Student: The target is a membrane-binding protein from Bacteroidota.

Target sequence: MKTKSILTMLLLTLTTFIFGQTNQLDSNGKKDGKWIVYLDKDWKKVDDSTKAIYHRYTYFDHGTNIYPMGPCGGKGYKLEGDTKNKILNGEYKWYDAKGKLSSVHVFKDGEYISCKEYFPTGELSQHFDYTKKCEGQPHGWTVYIYDKKGNLTLTSPTCKDKNGNWPKMRG

Starting minibinder: MSARIKLQSIIDKLKESNSEEAIKELEKLMDKYIPLQFLLYSLYKTGKLEGVDVDKIKAFLGIIDE

Computed backbone of the complex, before any changes:
């Protein structure tokens, strides 16, 4: 191995170790960088990762939690979207364990705008528009339901009734 | 569609009482419909979970410190 190749391998190894650190504190003792929390079957924190069924990770900027949600371990779902901002904004795509697009969520400055959900075969199944509420209500959404042929089969506002109750749940 | 109504109904139950049954329903729903975690997060951040025991919800969402 040439001297240049050995130095290059050493620099790559050092760079890899530096970027892989988790659960670190900054010089002031505040959480900083990537942090992993381990959870048991009851969703309670455990210190021993060998007892964990789930894990979550997040990021801190010198004590401030800047991304409170990470991929759910163990279930294989993956998130694509801007995870570095403190406030959710833009599109957030969830892919299932088989790599299929499952849903696309849209946020605007922390406000939930819409979601599209897909059949396992890839066709649009449902569209939830959180900007289309019943008149006079701050709650609710309008759902658009499609069949696998792409036909819109239902358009329905989902709203609280006059007593503040959500519609009766099916199934 | 029914999952989103179920989430809202569970939250309403939790605001009225922190019943262990409602918490178990939430756990089952979040395990079955993992991407709904973003909707749950939005409700937490906008104060719509006030009156709920949020420790388990924060754990589901990966919120370590707040």
């Amino acid at each position: 191995m040439k001297t240049k190749s050995i130095l290059t391998m050493l620099l790559l190894t050092l760079t890899t170790f530096i970027f892989g650190q988790t659960n670190q504190l900054d010089s002031n003792g505040k959480k900083d960088g990537k942090w992993i929390v381990y959870l048991d079957k009851d969703w309670k924190k455990v210190d021993d990762s060998t007892k964990a069924i789930y894990h979550r990770y997040t990021y801190f900027d010198h004590g401030t939690n800047i991304y409170p949600m990470g991929p759910c371990g163990g279930k294989g779902y993956k998130l694509e979207g801007d995870t570095k901002n403190k406030i959710l904004n833009g599109e957030y795509k969830w892919y299932d364990a088989k790599g299929k697009l499952s849903s696309v969520h849209v946020f605007k400055d922390g406000e939930y705008i819409s979601c599209k959900e897909y059949f396992p075969t890839g066709e649009l199944s449902q569209h939830f528009d959180y900007t289309k509420k019943c008149e006079g209500q701050p709650h609710g959404w309008t759902v658009y339901i499609y069949d696998k042929k792409g036909n819109l089969t239902l358009t329905s506002p989902t709203c609280k009734d006059k007593n503040g109750n959500w519609p009766k749940m099916r199934g | 569609m029914s999952a989103r109504i179920k989430l809202q109904s569970i939250i309403d139950k939790l605001k009225e009482s922190n019943s262990e049954e409602a918490i178990k329903e939430l756990e089952k729903l979040m395990d079955k419909y993992i991407p709904l975690q973003f909707l749950l997060y939005s409700l937490y951040k906008t104060g719509k979970l006030e009156g709920v025991d949020v420790d388990k919800i924060k754990a589901f969402l990966g919120i370590i410190d707040e």

Tutor: Every structure and binding effect we discuss is computed, not measured.

Student: Does glutamine in place of the binder's Phe38 weaken or strengthen association with the target?

Tutor: It greatly weakens predicted binding. Phe38 sits on helix 3, nestled among the target's Met69, Leu79, Leu88, Tyr92, Trp94 and Phe107. The variant has no reliable placement, probably because a polar amide suits this greasy pocket poorly.

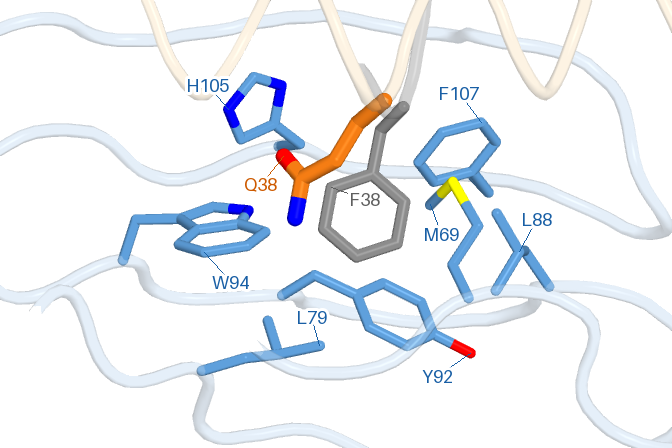
Glutamine (orange) in place of Phe38 (gray), overlaid on the earlier pose, with target residues including Leu79, Trp94 and Phe107 in blue. In every panel, a dashed line is a polar contact in that particular model; only those that persist from model to model count as bonds in the text.

Student: Before I order lysine in place of Arg4 with tyrosine in place of Phe38, does that hurt binding?

Tutor: Yes, predicted binding suffers. Arg4, on helix 1, hydrogen-bonds to target Tyr112 and Tyr130 and forms a salt bridge with Glu117. Lysine may not sustain that network, or tyrosine may bury a hydroxyl, but the variant's pose is uncertain and neither substitution is isolated.

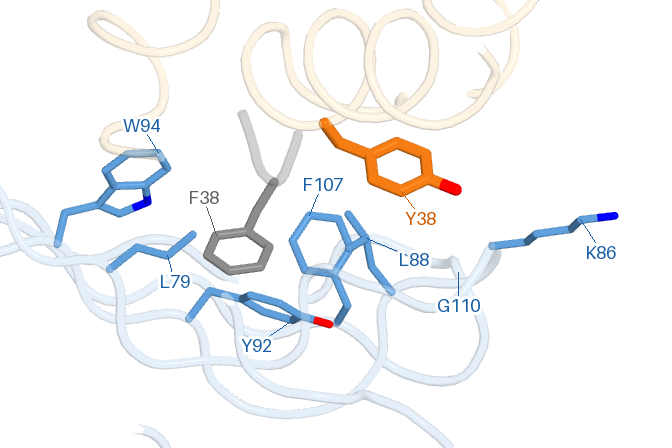
Tyrosine in place of Phe38, with target Leu88, Tyr92 and Phe107.

Student: Is the effect of glycine in place of Tyr41 positive, negative, or null?

Tutor: Strongly negative, as modelled. Tyr41, on helix 3, rests against target Pro68, Met69 and Leu88, and no dependable pose emerges without it. Glycine removes the ring and may also loosen the helix.

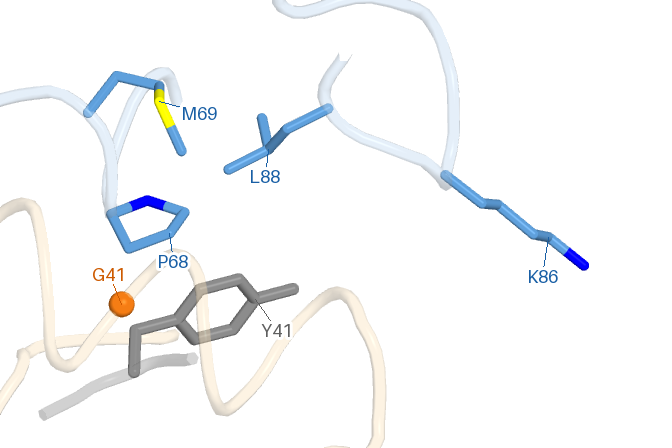
Glycine in place of Tyr41, with target Pro68, Met69 and Leu88.

Student: Could you estimate whether leucine in place of Phe38, with glutamine in place of Glu66, strengthens, weakens or preserves binding?

Tutor: Strengthens it greatly, by this estimate, and this becomes the working design. Leu38 stays in the pocket, trading target Tyr92 and Trp94 for His105. At the binder's tail, Gln66 only grazes the target, where glutamate has no lasting contact. Binder Thr46 also reaches target Gly110, and binder Lys48 pairs with target Glu111. The smaller leucine may let helix 3 settle better, though the credit belongs to the pair.

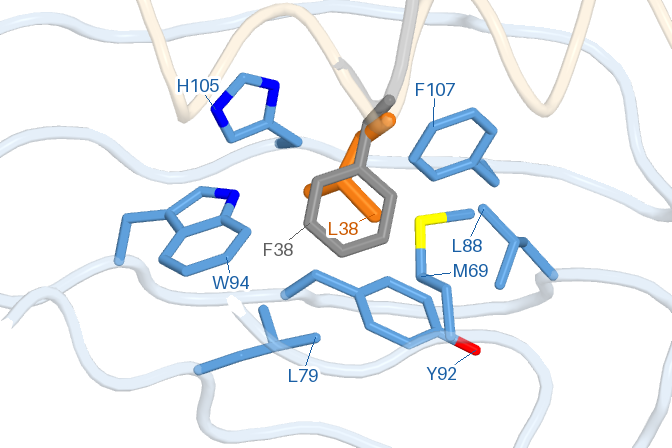
Leucine in place of Phe38, with target Leu79, His105 and Phe107.

Student: Does isoleucine in place of Leu38, with leucine in place of Lys48, weaken or strengthen association?

Tutor: It weakens predicted association sharply, leaving no trustworthy pose. Leucine cannot form the loop's salt bridge to target Glu111, and isoleucine, branching nearer the backbone, may fit the pocket badly. Either could be responsible.

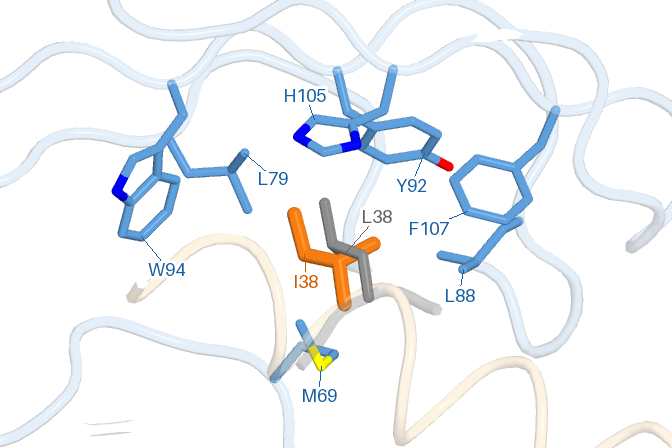
Isoleucine in place of Leu38, with target Leu79, Leu88 and Phe107.

Student: Before I put histidine in place of Met1 on the order sheet, does it hurt binding?

Tutor: Yes, binding is expected to suffer. Met1 has no lasting contact in the working design, whereas histidine meets target Phe128, Trp141, Val143 and Thr158. Binder Lys6 loses target Met169, however, which may offset the gain.

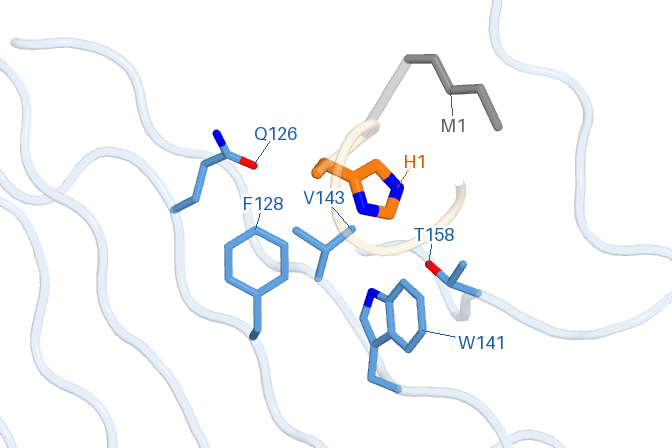
Histidine in place of Met1, with the earlier binder overlaid on the new pose, near target Phe128 and Trp141.

Student: Is the effect of tryptophan in place of Leu61 on affinity positive, negative, or null?

Tutor: About null in the prediction, so leucine stays. On helix 4, it merely brushes target Arg56 and Pro68, so there is probably little to lose. Tryptophan finds no steady partner, and binder Lys6 loses target Met169 here too, so that loss alone hardly explains the previous round.

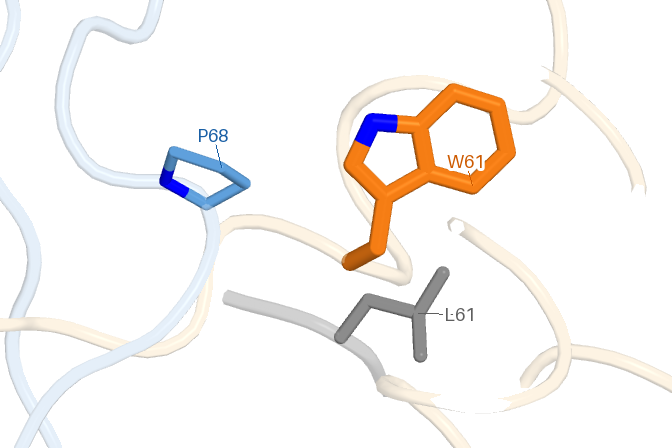
Tryptophan in place of Leu61, with target Pro68.

Student: What is your best estimate for phenylalanine in place of Leu38 with leucine in place of Gln66?

Tutor: Much weaker binding, by this estimate. Phenylalanine regains target Tyr92 and Trp94, while Leu66 lies against target Trp35, Val37, Tyr57 and Thr58 and makes a backbone hydrogen bond with Lys31. These added contacts don't explain the decline.

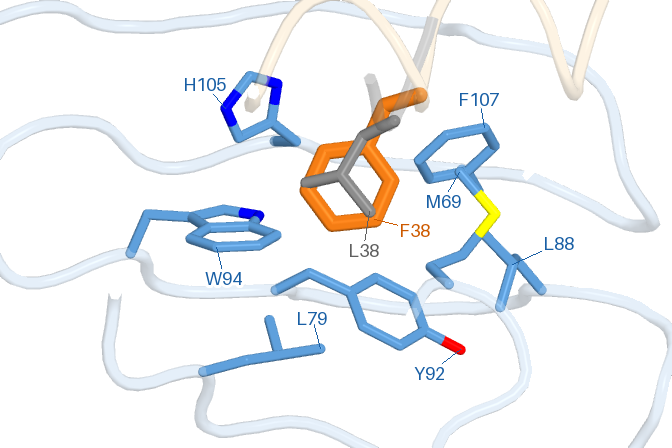
Phenylalanine in place of Leu38, with target Tyr92, Trp94 and Phe107.

Student: Does isoleucine in place of Arg4, with histidine in place of Leu39, weaken or strengthen association?

Tutor: It greatly weakens modelled association, and the binder cannot be placed with confidence. Isoleucine lacks arginine's charge and hydrogen-bonding groups, while histidine brings polarity to where Leu39, on helix 3, touches target Tyr112. Both could contribute.

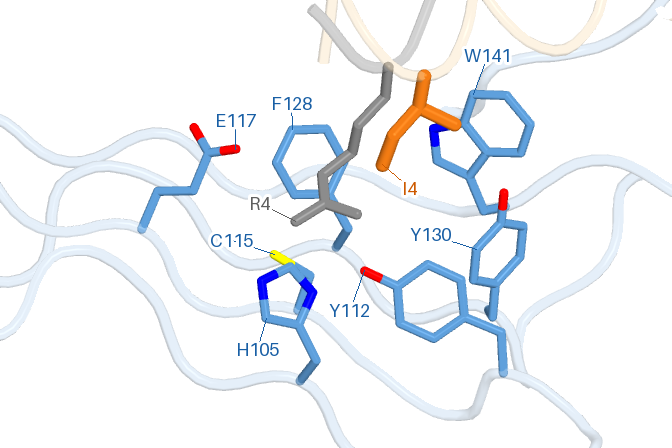
Isoleucine in place of Arg4, with target Tyr112, Glu117 and Tyr130.

Student: Before I order glutamine in place of Lys45, does it hurt binding?

Tutor: No, it is predicted to help, and it joins the working design. Lys45, on helix 3, only skims target Lys86. Glutamine hydrogen-bonds to that residue's backbone and leans on neighbouring Ile87. A neutral amide probably also eases repulsion between the two lysines.

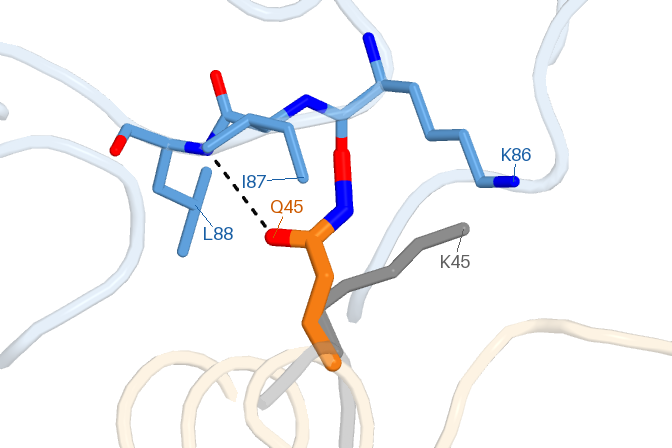
Glutamine in place of Lys45, with target Lys86, Ile87 and Leu88.

Student: Is the effect of isoleucine in place of Leu61 positive, negative, or null?

Tutor: Essentially null, as computed, so Leu61 remains. Either side chain scarcely reaches target Met69, suggesting a peripheral position. Small shifts elsewhere, such as binder Gln37 meeting target Trp43, bring no net gain.

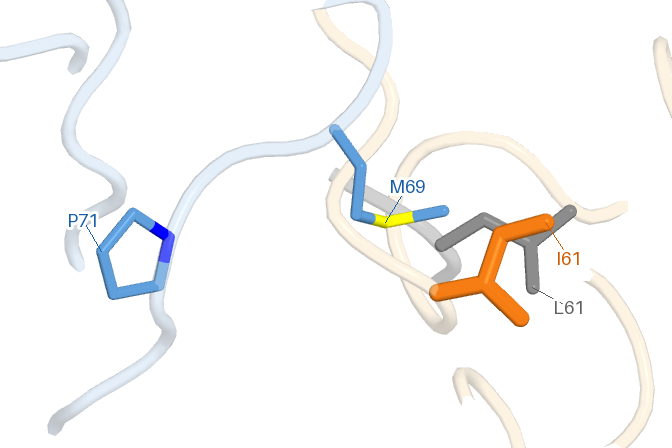
Isoleucine in place of Leu61, with target Met69 and Pro71.

Student: Would you estimate that methionine in place of Ser2, with aspartate in place of Leu38, strengthens, weakens or preserves binding?

Tutor: Weakens it greatly, by this estimate, with no credible pose. In the working design, Ser2 touches target Met169, and Leu38 sits among target Leu79, Leu88, Tyr92 and Phe107. Burying a charge there is probably costly, though methionine may share the blame.

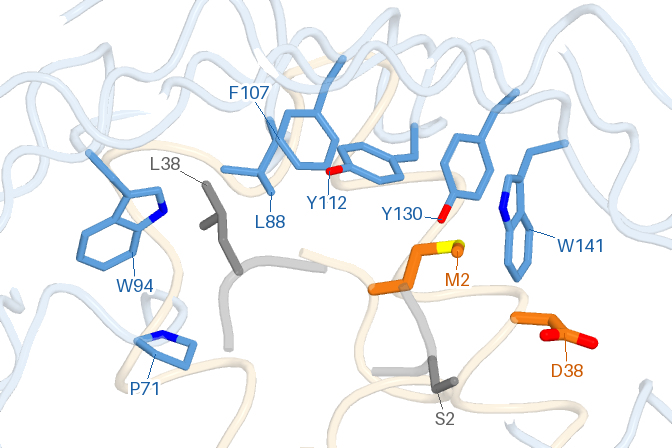
Aspartate in place of Leu38 and methionine in place of Ser2, overlaid on the earlier pose, with target Leu88, Phe107 and Trp141.

Student: Does histidine in place of Lys48 weaken or strengthen association?

Tutor: It weakens predicted association severely, and the pose becomes uncertain. Histidine is shorter and mostly uncharged, so it probably cannot maintain the salt bridge with target Glu111. This round isolates the importance of Lys48.

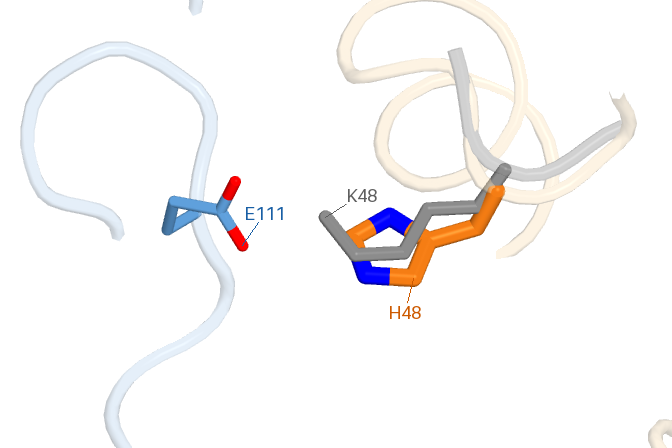
Histidine in place of Lys48, overlaid on the earlier pose, with target Glu111.

Student: Before I order glutamate in place of Arg4, does it hurt binding?

Tutor: Yes, modelled binding suffers badly. Glutamate keeps target Tyr130 and Trp141 but loses the Glu117 salt bridge, the Tyr112 hydrogen bond, and contact with Cys115 and Phe128. Placing one acid near another is probably unfavorable. Distant contacts shift too, with binder Glu27 leaving target Trp43.

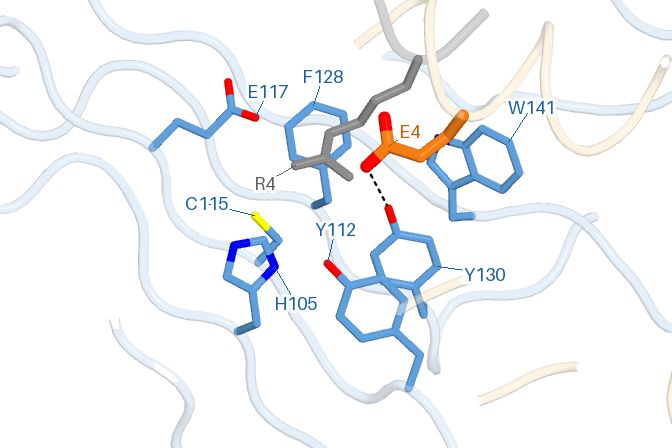
Glutamate in place of Arg4, with target Tyr112, Glu117 and Tyr130.

Student: Is the effect of isoleucine in place of Pro35 positive, negative, or null?

Tutor: Strongly negative in the prediction. Pro35, early in helix 3, fits against target Tyr77 and Trp94 and makes a backbone hydrogen bond with the latter. The variant has no convincing placement, perhaps because proline's compact ring both shapes the helix and suits those aromatics.

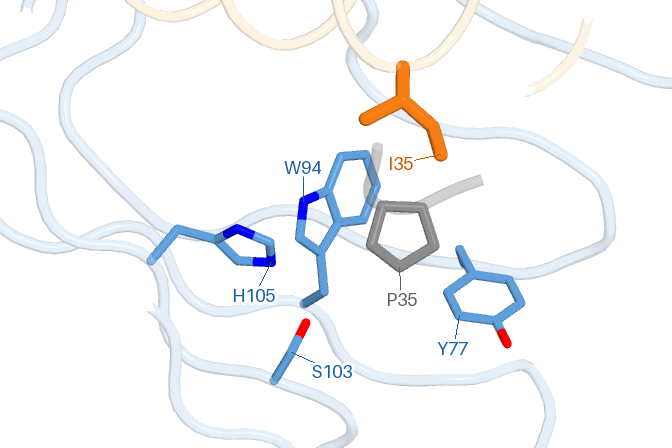
Isoleucine in place of Pro35, overlaid on the earlier pose, with target Tyr77 and Trp94.

Student: What is your estimate for tryptophan in place of Phe60 with phenylalanine in place of Gln66?

Tutor: A large predicted weakening. Position 60, on helix 4, keeps target Trp43 and adds a backbone hydrogen bond with Arg56. Position 66 goes from a glancing contact to covering a target patch including Trp35, Val37 and Tyr57. Meanwhile, binder Asp31 and Ile34 lose target Tyr54, so the new packing may disturb the central interface.

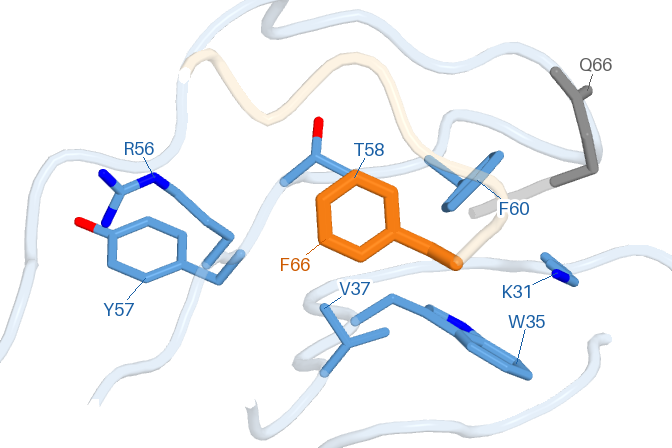
Phenylalanine in place of Gln66, with the earlier binder overlaid on the new pose, near target Trp35, Val37 and Tyr57.

Student: Does histidine in place of Met30 weaken or strengthen association?

Tutor: Weakens it, as modelled. Both residues reach target Trp43 from helix 2, but with histidine, binder Asp31 loses its packing against target Tyr54. Flexible, nonpolar methionine may fit this surface better.

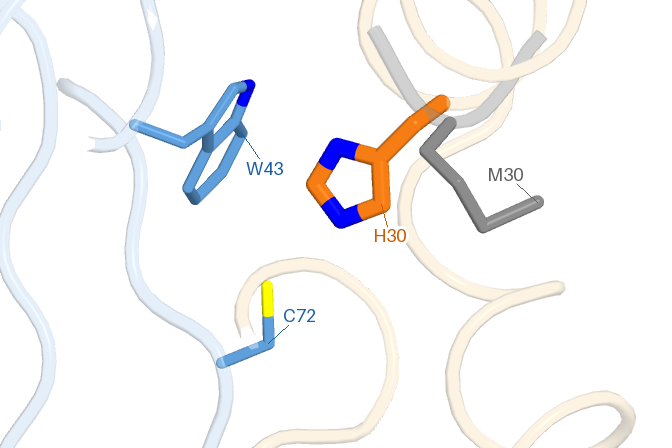
Histidine in place of Met30, with target Trp43 and Cys72.

Student: Which design comes out best overall?

Tutor: The working design with leucine in place of Phe38, glutamine in place of Lys45 and glutamine in place of Glu66. Its predicted binding is far better than the starting design's.

Final sequence: MSARIKLQSIIDKLKESNSEEAIKELEKLMDKYIPLQLLLYSLYQTGKLEGVDVDKIKAFLGIIDQ

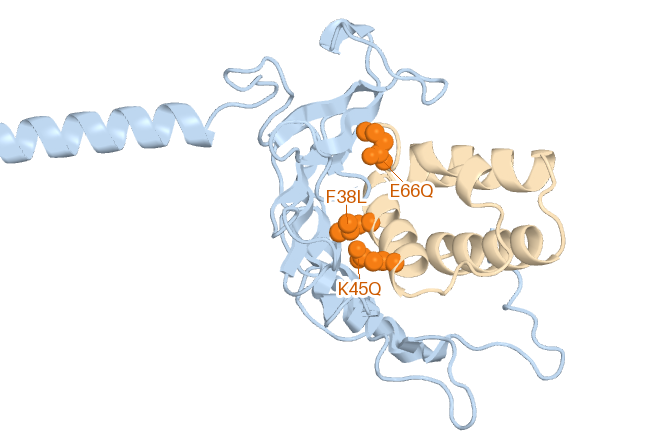
The final complex, with the target pale blue, the binder pale orange and the substituted side chains as orange spheres.

Student: What does this target want from a binder?

Tutor: The predictions favor a nonpolar face on helix 3, with Ile34 and Pro35 against target Tyr77 and Trp94, Tyr41 against target Met69 and Leu88, and Leu38 in the hydrophobic pocket. Leucine's advantage over phenylalanine appears only in paired substitutions.

Around that face, they favor two positive charges, Arg4 for target Glu117 and its nearby tyrosines, and Lys48 for target Glu111. They also prefer neutral Gln45 beside target Lys86, and methionine over histidine at binder position 30. Position 61 tolerates the other hydrophobic residues tried.

They discourage polar residues at binder position 38, removing the rings of Pro35 or Tyr41, and giving up either of those charges. Extra packing at the binder's ends is no shortcut either, since the variants that add it through His1, Leu66 or Phe66 are all predicted to bind worse.